Interviewer: Which surface of the target does the binder cover?

Designer: A largely helical face of a SigE family RNA polymerase sigma factor, where hydrophobic side chains are bordered by charged ones. The structures and binding effects discussed here are computed predictions, not experimental measurements.

Interviewer: The target sequence is: MREQPDYVAYVRERSPRLLRTAYLLCRDWALAEDLLQATLVKAWRAWRRIEADPDPYVYRILVNTHASWTRRRWRGERPTERPADGPDPADGIGAAEDKAVLWDALGRLPHRQRATVVLRFFEDLSEPQVAAALGCSVGTVKSQTSKALAKLRVDPSVLASASREGE

The starting minibinder, 67 residues long, is: PSIAEILEKNRDNPGRAFREVFRYIEEHGVSEEEKQVIREFHREQVLKAEPEEAVFLFVMYVQLLAR

Folding the sequences together gives this model.
């Protein structure tokens, strides 16, 4: 049917990782699931034009779809009333309050800066790969990364107290 | 103790590993070579972790990068 790569195999293999990436962008599991689904639908429509590695195209769609949603209000869609908008308790990492502080830091980033650090450091893409996915220059990726990291700093005491408490 | 030793000693608890590395870096700073060691550890642990833990490890790792 569809030649190479196989769409169904790709979805099965990559969806767990892509969902995590979407969650880091949206910071809400229900929104992340919606974003992933919208991304995969758009990727399906373009699939016959993808002749090699689909990841760059899928990352671009994911990021662009998320950016579109955040620039406009959702038409007819509101965040669902699902619980767990905050971090879940961790069994081995620390208290839930410390996770919330770290989540808040990520959430304060402008959307482009958040996408940049997630692609750079969670997906482990090179600066040129991130630039291609975001449709910007490598210099922009470098400057957005630097700005994002400066904004992400939290009080070291948050990290130390979680270690003492969770041991 | 070096960063590599801290990470190896705490391999079964990556959250603790990153917290101990934070303490080390506050006193001694971090070299580019040491950042590479931390990056490799993070990559390995994220692939093995439960989804929500992988996300939390990422947020901790980004805190290290912000230093």
């Amino acid at each position: 049917m569809r030649e190479q790569p196989d769409y169904v195999a790709y979805v099965r293999e990559r969806s767990p990782r892509l969902l995590r990436t979407a969650y880091l962008l949206c910071r809400d599991w229900a929104l992340a699931e919606d974003l992933l689904q919208a991304t995969l639908v758009k990727a399906w429509r373009a699939w016959r034009r993808i002749e090699a590695d689909p990841d760059p195209y899928v990352y671009r769609i994911l990021v662009n779809t998320h950016a579109s949603w955040t620039r406009r209000r959702w038409r007819g869609e509101r965040p669902t009333e699902r619980p767990a908008d905050g971090p879940d308790p961790a069994d081995g990492i620390g208290a839930a309050e410390d996770k919330a502080v770290l989540w808040d830091a990520l959430g304060r980033l402008p959307h482009r800066q958040r996408a940049t650090v997630v692609l750079r450091f969670f997906e482990d893409l090179s600066e040129p790969q991130v630039a291609a996915a975001l449709g910007c220059s490598v210099g922009t990726v470098k400057s957005q990364t630097s700005k994002a990291l400066a904004k992400l700093r939290v009080d070291p005491s948050v990290l130390a107290s979680a270690s003492r408490e969770g041991e | 103790p070096s960063i590599a030793e801290i990470l190896e000693k705490n391999r079964d608890n990556p959250g603790r590993a990153f917290r101990e590395v934070f303490r080390y870096i506050e006193e001694h700073g971090v070299s580019e070579e040491e950042k590479q060691v931390i990056r490799e550890f993070h990559r390995e642990q994220v692939l093995k972790a439960e989804p929500e833990e992988a996300v939390f490890l990422f947020v901790m790792y980004v805190q290290l990068l912000a230093r």

What does Arg67Ser do at the binder's tail?

Designer: It is predicted to impair binding. Arg67 sits near the target's Arg153, so serine removes a possible repulsion, yet the variant has no reliable bound structure. The contacts don't explain why.

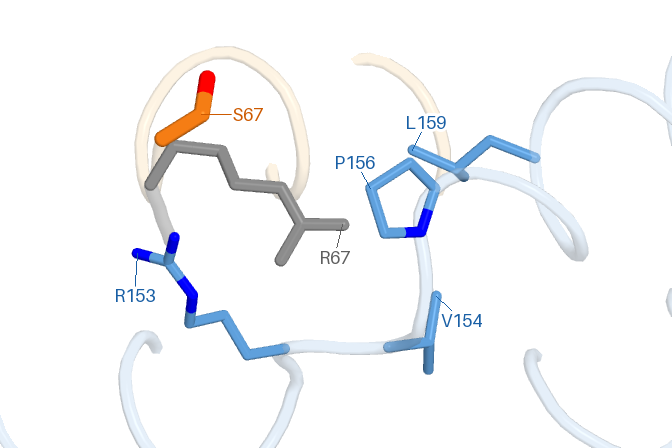
Arg67Ser, with the old side chain gray, the new one orange, and target residues Arg153, Val154, Pro156 and Leu159 blue. The close-ups each come from a single predicted structure, whose polar contacts are dashed; only those that persist from model to model count as bonds in the text.

Interviewer: And Met60Gln, in the binder's fourth helix?

Designer: Predicted binding is about unchanged. Methionine only grazes target Leu102, and glutamine finds no steady partner. The binder shifts, gaining some contacts and losing others.

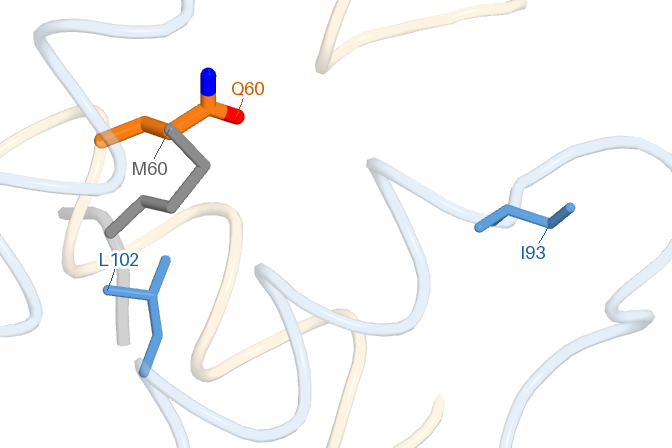
Met60Gln beside target Ile93 and Leu102.

Interviewer: What about Leu47Phe, in the third helix?

Designer: It makes little difference to modelled binding. Leucine brushes target Arg17, while phenylalanine rests against both Arg17 and Phe122, so added contact alone is not enough.

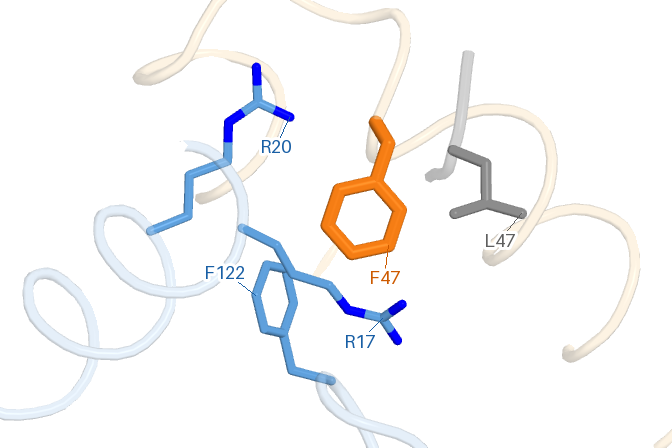
Leu47Phe with target Arg17, Arg20 and Phe122.

Interviewer: Glu26Asp, in the second helix?

Designer: Binding is expected to stay much the same. The shorter acid loses glutamate's contact with target Pro156, which suggests that contact contributes little.

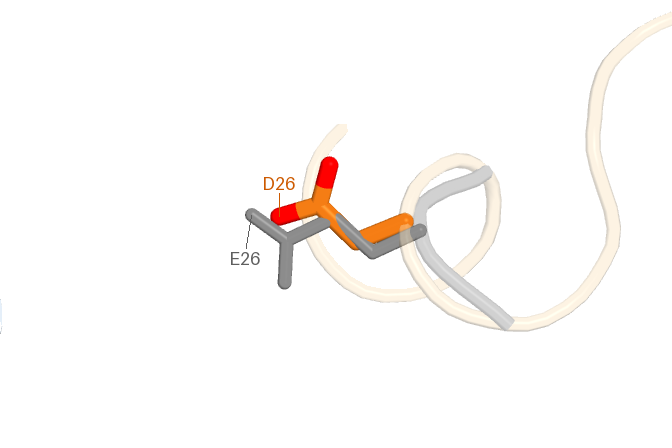
Glu26Asp, with the old binder overlaid on the new pose and no target residue near enough to draw.

Interviewer: Suppose Val55Ile and Gln63Asn come together in the fourth helix.

Designer: The pair leaves predicted binding about level. Isoleucine keeps valine's contacts with target Tyr23, Leu24 and Trp103 and adds Trp29. Asparagine retains only target Leu102, losing glutamine's hydrogen bonds to the backbone of Leu152 and Val154. Gain and loss may cancel.

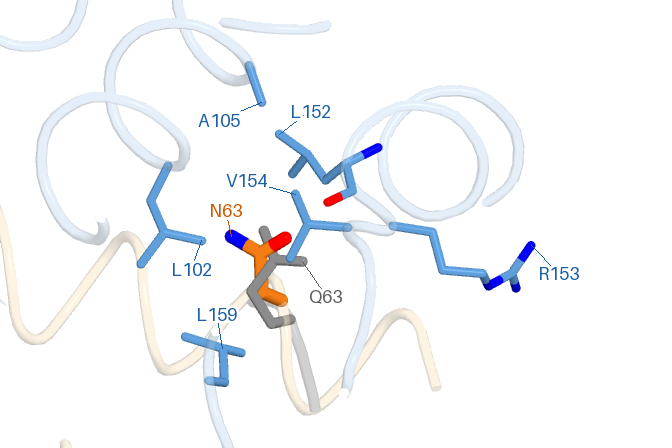
Gln63Asn among target Leu102, Leu152, Val154 and Leu159.

Interviewer: How does Met60Lys fare?

Designer: It is predicted to impair binding, so the starting sequence remains the best design so far. Methionine's light touch on target Leu102 gives way to an uncertain placement of the binder. Since glutamine is tolerated, the positive charge may be the trouble.

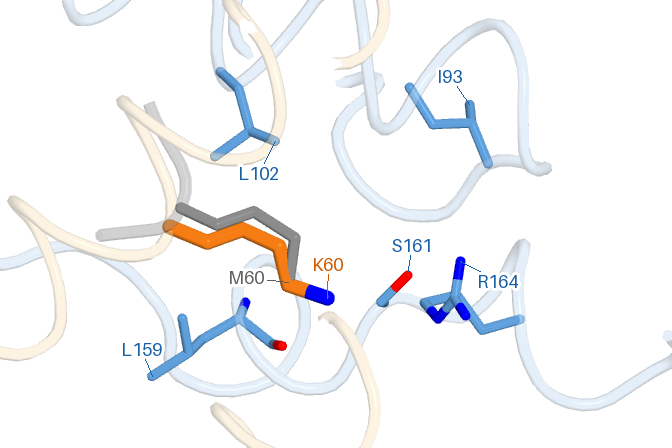
Met60Lys with target Ile93, Leu102, Leu159 and Arg164.

Interviewer: And Arg43Lys with Val46Asp, in the third helix?

Designer: Together they are predicted to improve binding, and both are carried forward. Lysine gives up arginine's salt bridge to target Asp124. Aspartate keeps valine's contact with target Phe122 and adds a salt bridge to Arg17 and a backbone hydrogen bond with Arg20. An acid plausibly suits these arginines, though this variant cannot separate the swaps.

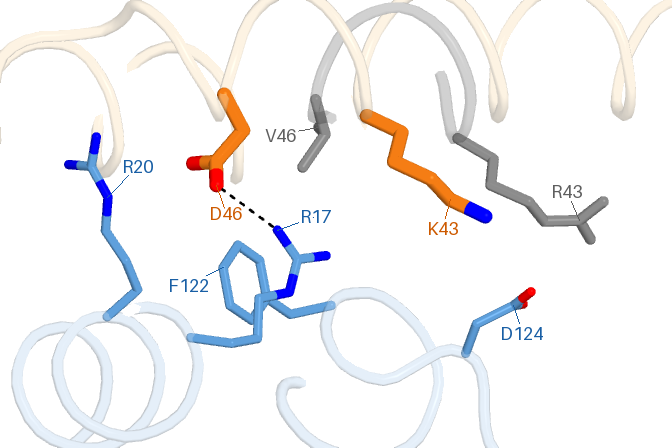
Val46Asp and Arg43Lys with target Arg17, Arg20, Phe122 and Asp124.

Interviewer: What does Met60Tyr do on that background?

Designer: This swap is predicted to impair binding. Methionine now lies against target Leu102 and Leu159. Tyrosine keeps both and hydrogen bonds to Asp98, but the binder shifts, losing contacts made by its Phe22, Asp46 and Phe56. The ring may be too bulky here.

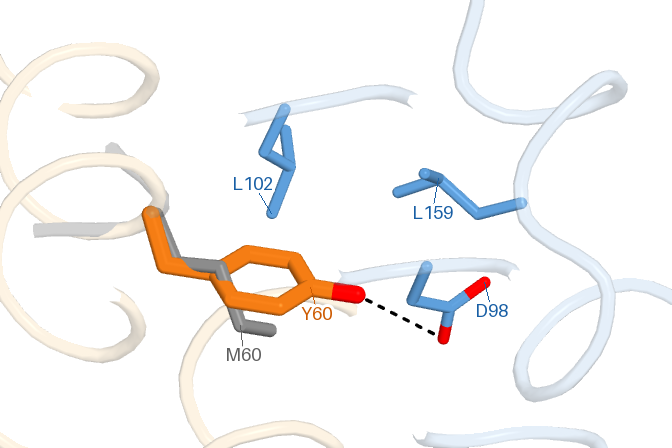
Met60Tyr beside target Asp98, Leu102 and Leu159.

Interviewer: Glu52Ser, near the start of the fourth helix?

Designer: Serine is predicted to improve binding and joins the best design so far. Glutamate only skims target Tyr23, and serine lightly meets Tyr23, Asp85 and Trp103. Removing a negative charge near Asp85 might help, but such faint contacts settle little.

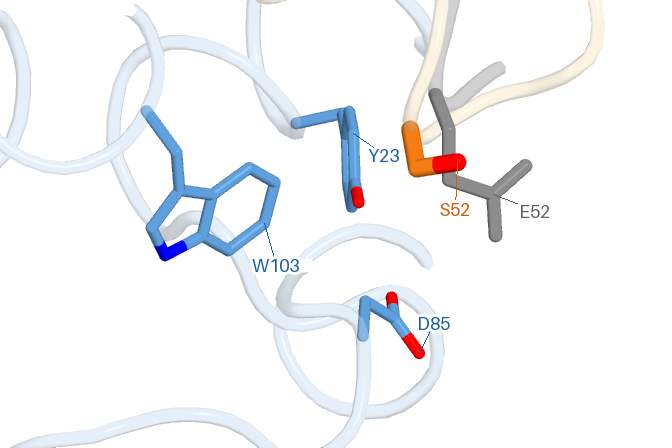
Glu52Ser with target Tyr23, Asp85 and Trp103.

Interviewer: What about Lys43Gln with Pro51Gln?

Designer: They are predicted to impair binding severely, leaving no dependable pose. Lys43 only grazes target Arg17, whereas Pro51 nestles against target Tyr23 and Trp29. Losing a rigid, nonpolar ring beside those aromatics could be costly, but either swap may be responsible.

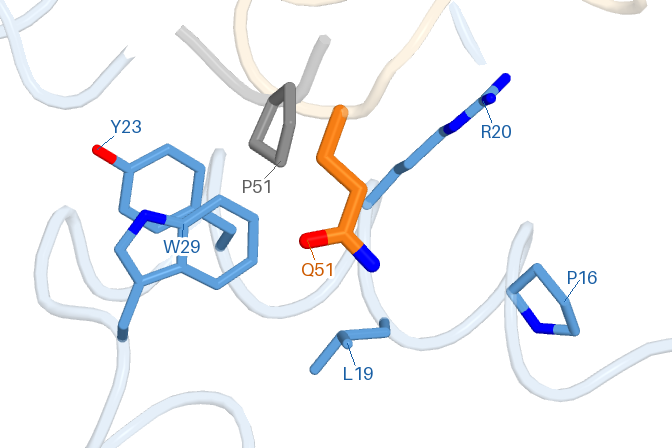
Pro51Gln near target Arg20, Tyr23 and Trp29.

Interviewer: And Lys43His with Leu47His?

Designer: This pair is also predicted to impair binding greatly. The old side chains merely brush target Arg17 and Arg20, respectively, yet with histidines the binder cannot be placed reliably. The old contacts don't account for so large a loss.

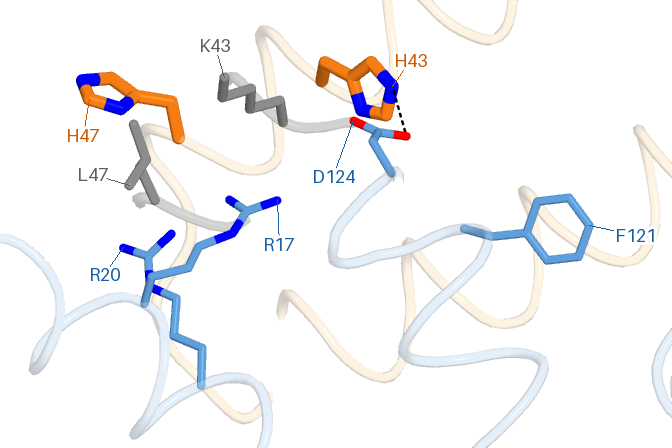
Lys43His and Leu47His with target Arg17, Arg20, Phe121 and Asp124.

Interviewer: Phe58Gln, midway along the fourth helix?

Designer: It is predicted to impair binding sharply. Phenylalanine fills a target pocket lined by Leu24, Leu106, Val117, Val118, Phe121 and Phe122, and with glutamine no convincing complex forms. A smaller, polar side chain probably leaves space empty and sheds water without finding hydrogen bond partners.

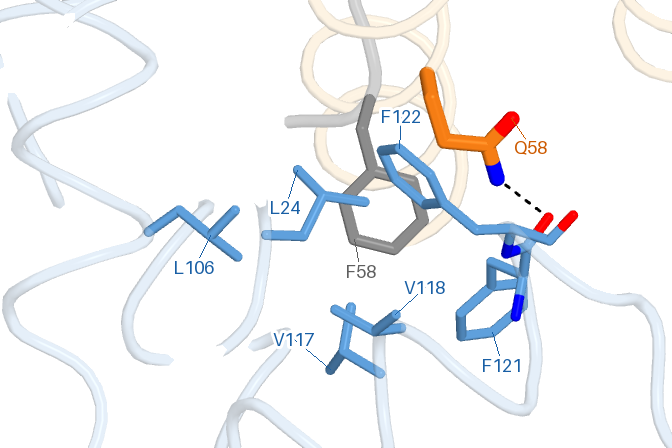
Phe58Gln among target Leu24, Leu106, Val117, Val118, Phe121 and Phe122.

Interviewer: What happens with Gln63Asn alone?

Designer: It is predicted to improve binding greatly, and it is kept. By now Gln63 hydrogen bonds to the backbone of target Leu152 but no longer Val154. The shorter amide reaches both and stays against Leu159. Binder Arg19 also gains hydrogen bonds to the target backbone at Gly92, Ile93 and Val158. Asparagine lacks its backbone bonds in the earlier variant with Val55Ile, so its benefit seems to depend on the surrounding sequence.

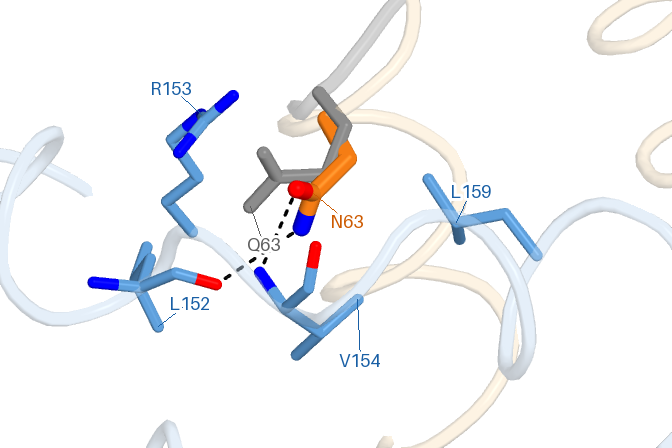
Gln63Asn with target Leu152, Arg153, Val154 and Leu159.

Interviewer: And Asp46Val, restoring the original residue?

Designer: Going back is predicted to impair binding heavily. Valine keeps the contact with target Phe122 and the backbone bond with Arg20, but forfeits the salt bridges aspartate now makes to Arg17 and Arg20. Binder Arg19 also loses some bonds. This swap isolates position 46 and suggests that its charge matters.

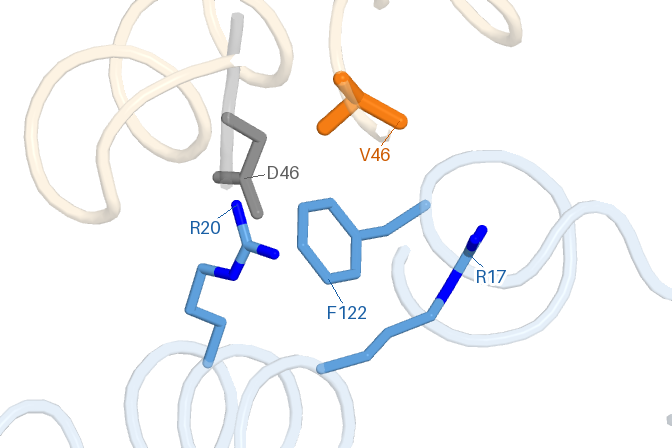
Asp46Val beside target Arg17, Arg20 and Phe122.

Interviewer: What if Asp46Val comes with Phe56Tyr?

Designer: That too is predicted to impair binding by a wide margin. The same salt bridges vanish. In the fourth helix, Phe56 touches target Pro83, Ile93, Lys99, Leu102 and Trp103, while tyrosine keeps just Lys99 and Leu102. Because Asp46Val is so damaging alone, tyrosine's share is unclear.

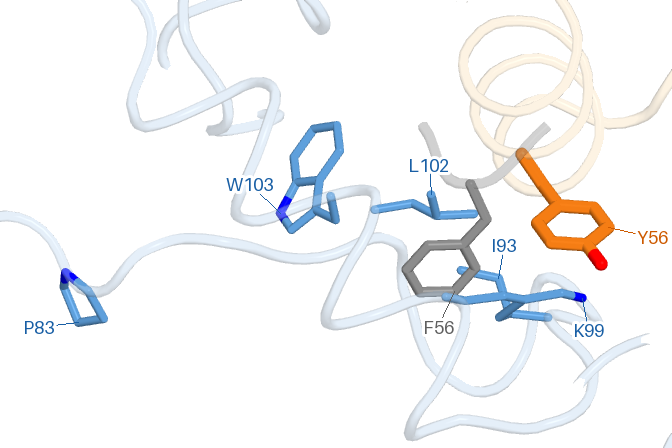
Phe56Tyr among target Pro83, Ile93, Lys99, Leu102 and Trp103.

Interviewer: Ala66Gln with Arg67Lys, at the binder's end?

Designer: The combination is predicted to impair binding. Glutamine meets target Leu149 as alanine does, and lysine leaves arginine's place near target Arg153 without finding a stable partner. Binder Arg19 loses its bonds to target Ile93 and Val158, which may contribute, but neither swap can be singled out.

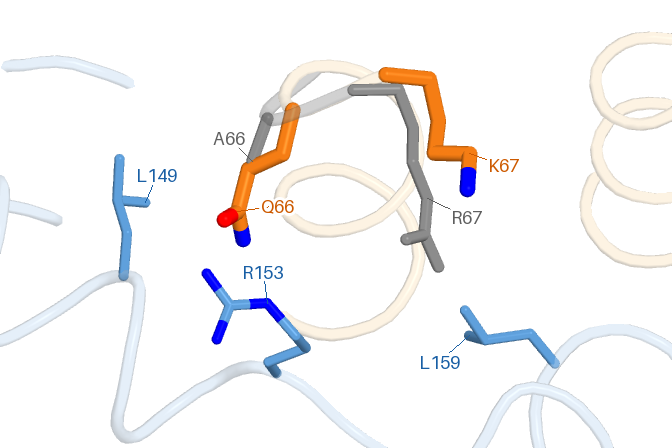
Ala66Gln and Arg67Lys with target Leu149, Arg153 and Leu159.

Interviewer: And Asn13Gln, in a binder loop?

Designer: Predicted binding holds about steady, and the swap is not kept. Asparagine's hydrogen bond to the backbone of target Ala90 gives way to glancing contacts with Asp91 and Gly92. A new backbone bond between binder Arg16 and target Gly92 may compensate.

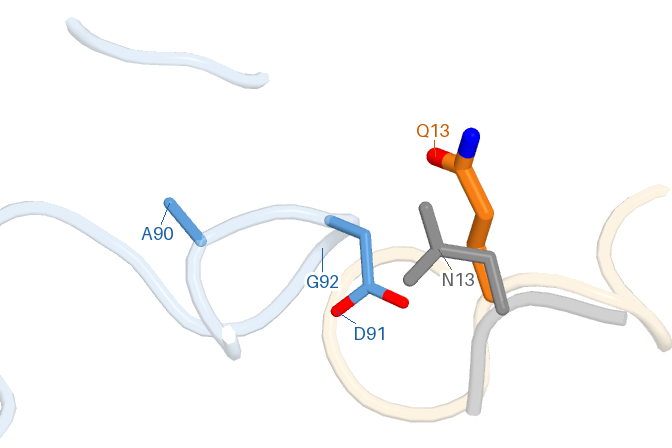
Asn13Gln near target Ala90, Asp91 and Gly92.

Interviewer: Which design comes out best overall?

Designer: The one carrying Arg43Lys, Val46Asp, Glu52Ser and Gln63Asn. It is predicted to bind far better than the start, with a confidently modelled interface.

Its sequence is: PSIAEILEKNRDNPGRAFREVFRYIEEHGVSEEEKQVIREFHKEQDLKAEPSEAVFLFVMYVNLLAR

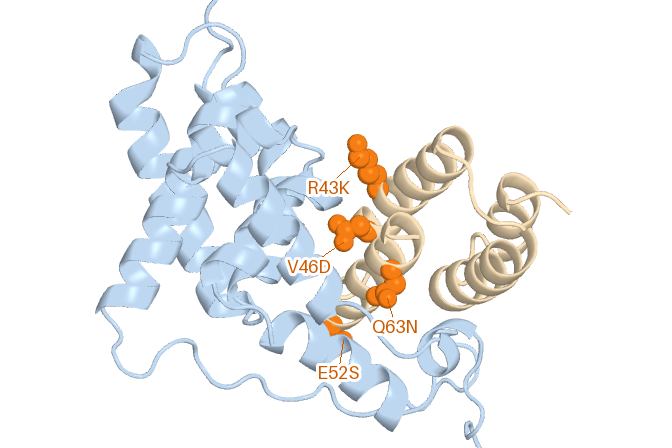
The final complex, with the target pale blue, the binder pale orange, and side chains that differ from the start as orange spheres.

Interviewer: So what does this target want from a binder?

Designer: The predictions favor a hydrophobic fourth helix with well-placed polar groups around it. Binder position 58 suits a large nonpolar ring, in the pocket beside target Phe121 and Phe122. Position 46 suits an acid facing target Arg17 and Arg20. At 63, asparagine is favored where it can bond to the target backbone at Leu152 and Val154, and at 52, serine is preferred to glutamate. Binder Arg19, Pro51 and Phe56 also support the modelled interface, as does Lys43, which ends up paired with target Asp124, though no variant isolates their roles.

The predictions argue against glutamine at 58, losing the acid at 46, lysine or tyrosine at 60, and serine at 67. They also disfavor the paired glutamines at 43 and 51, the paired histidines at 43 and 47, and glutamine at 66 with lysine at 67.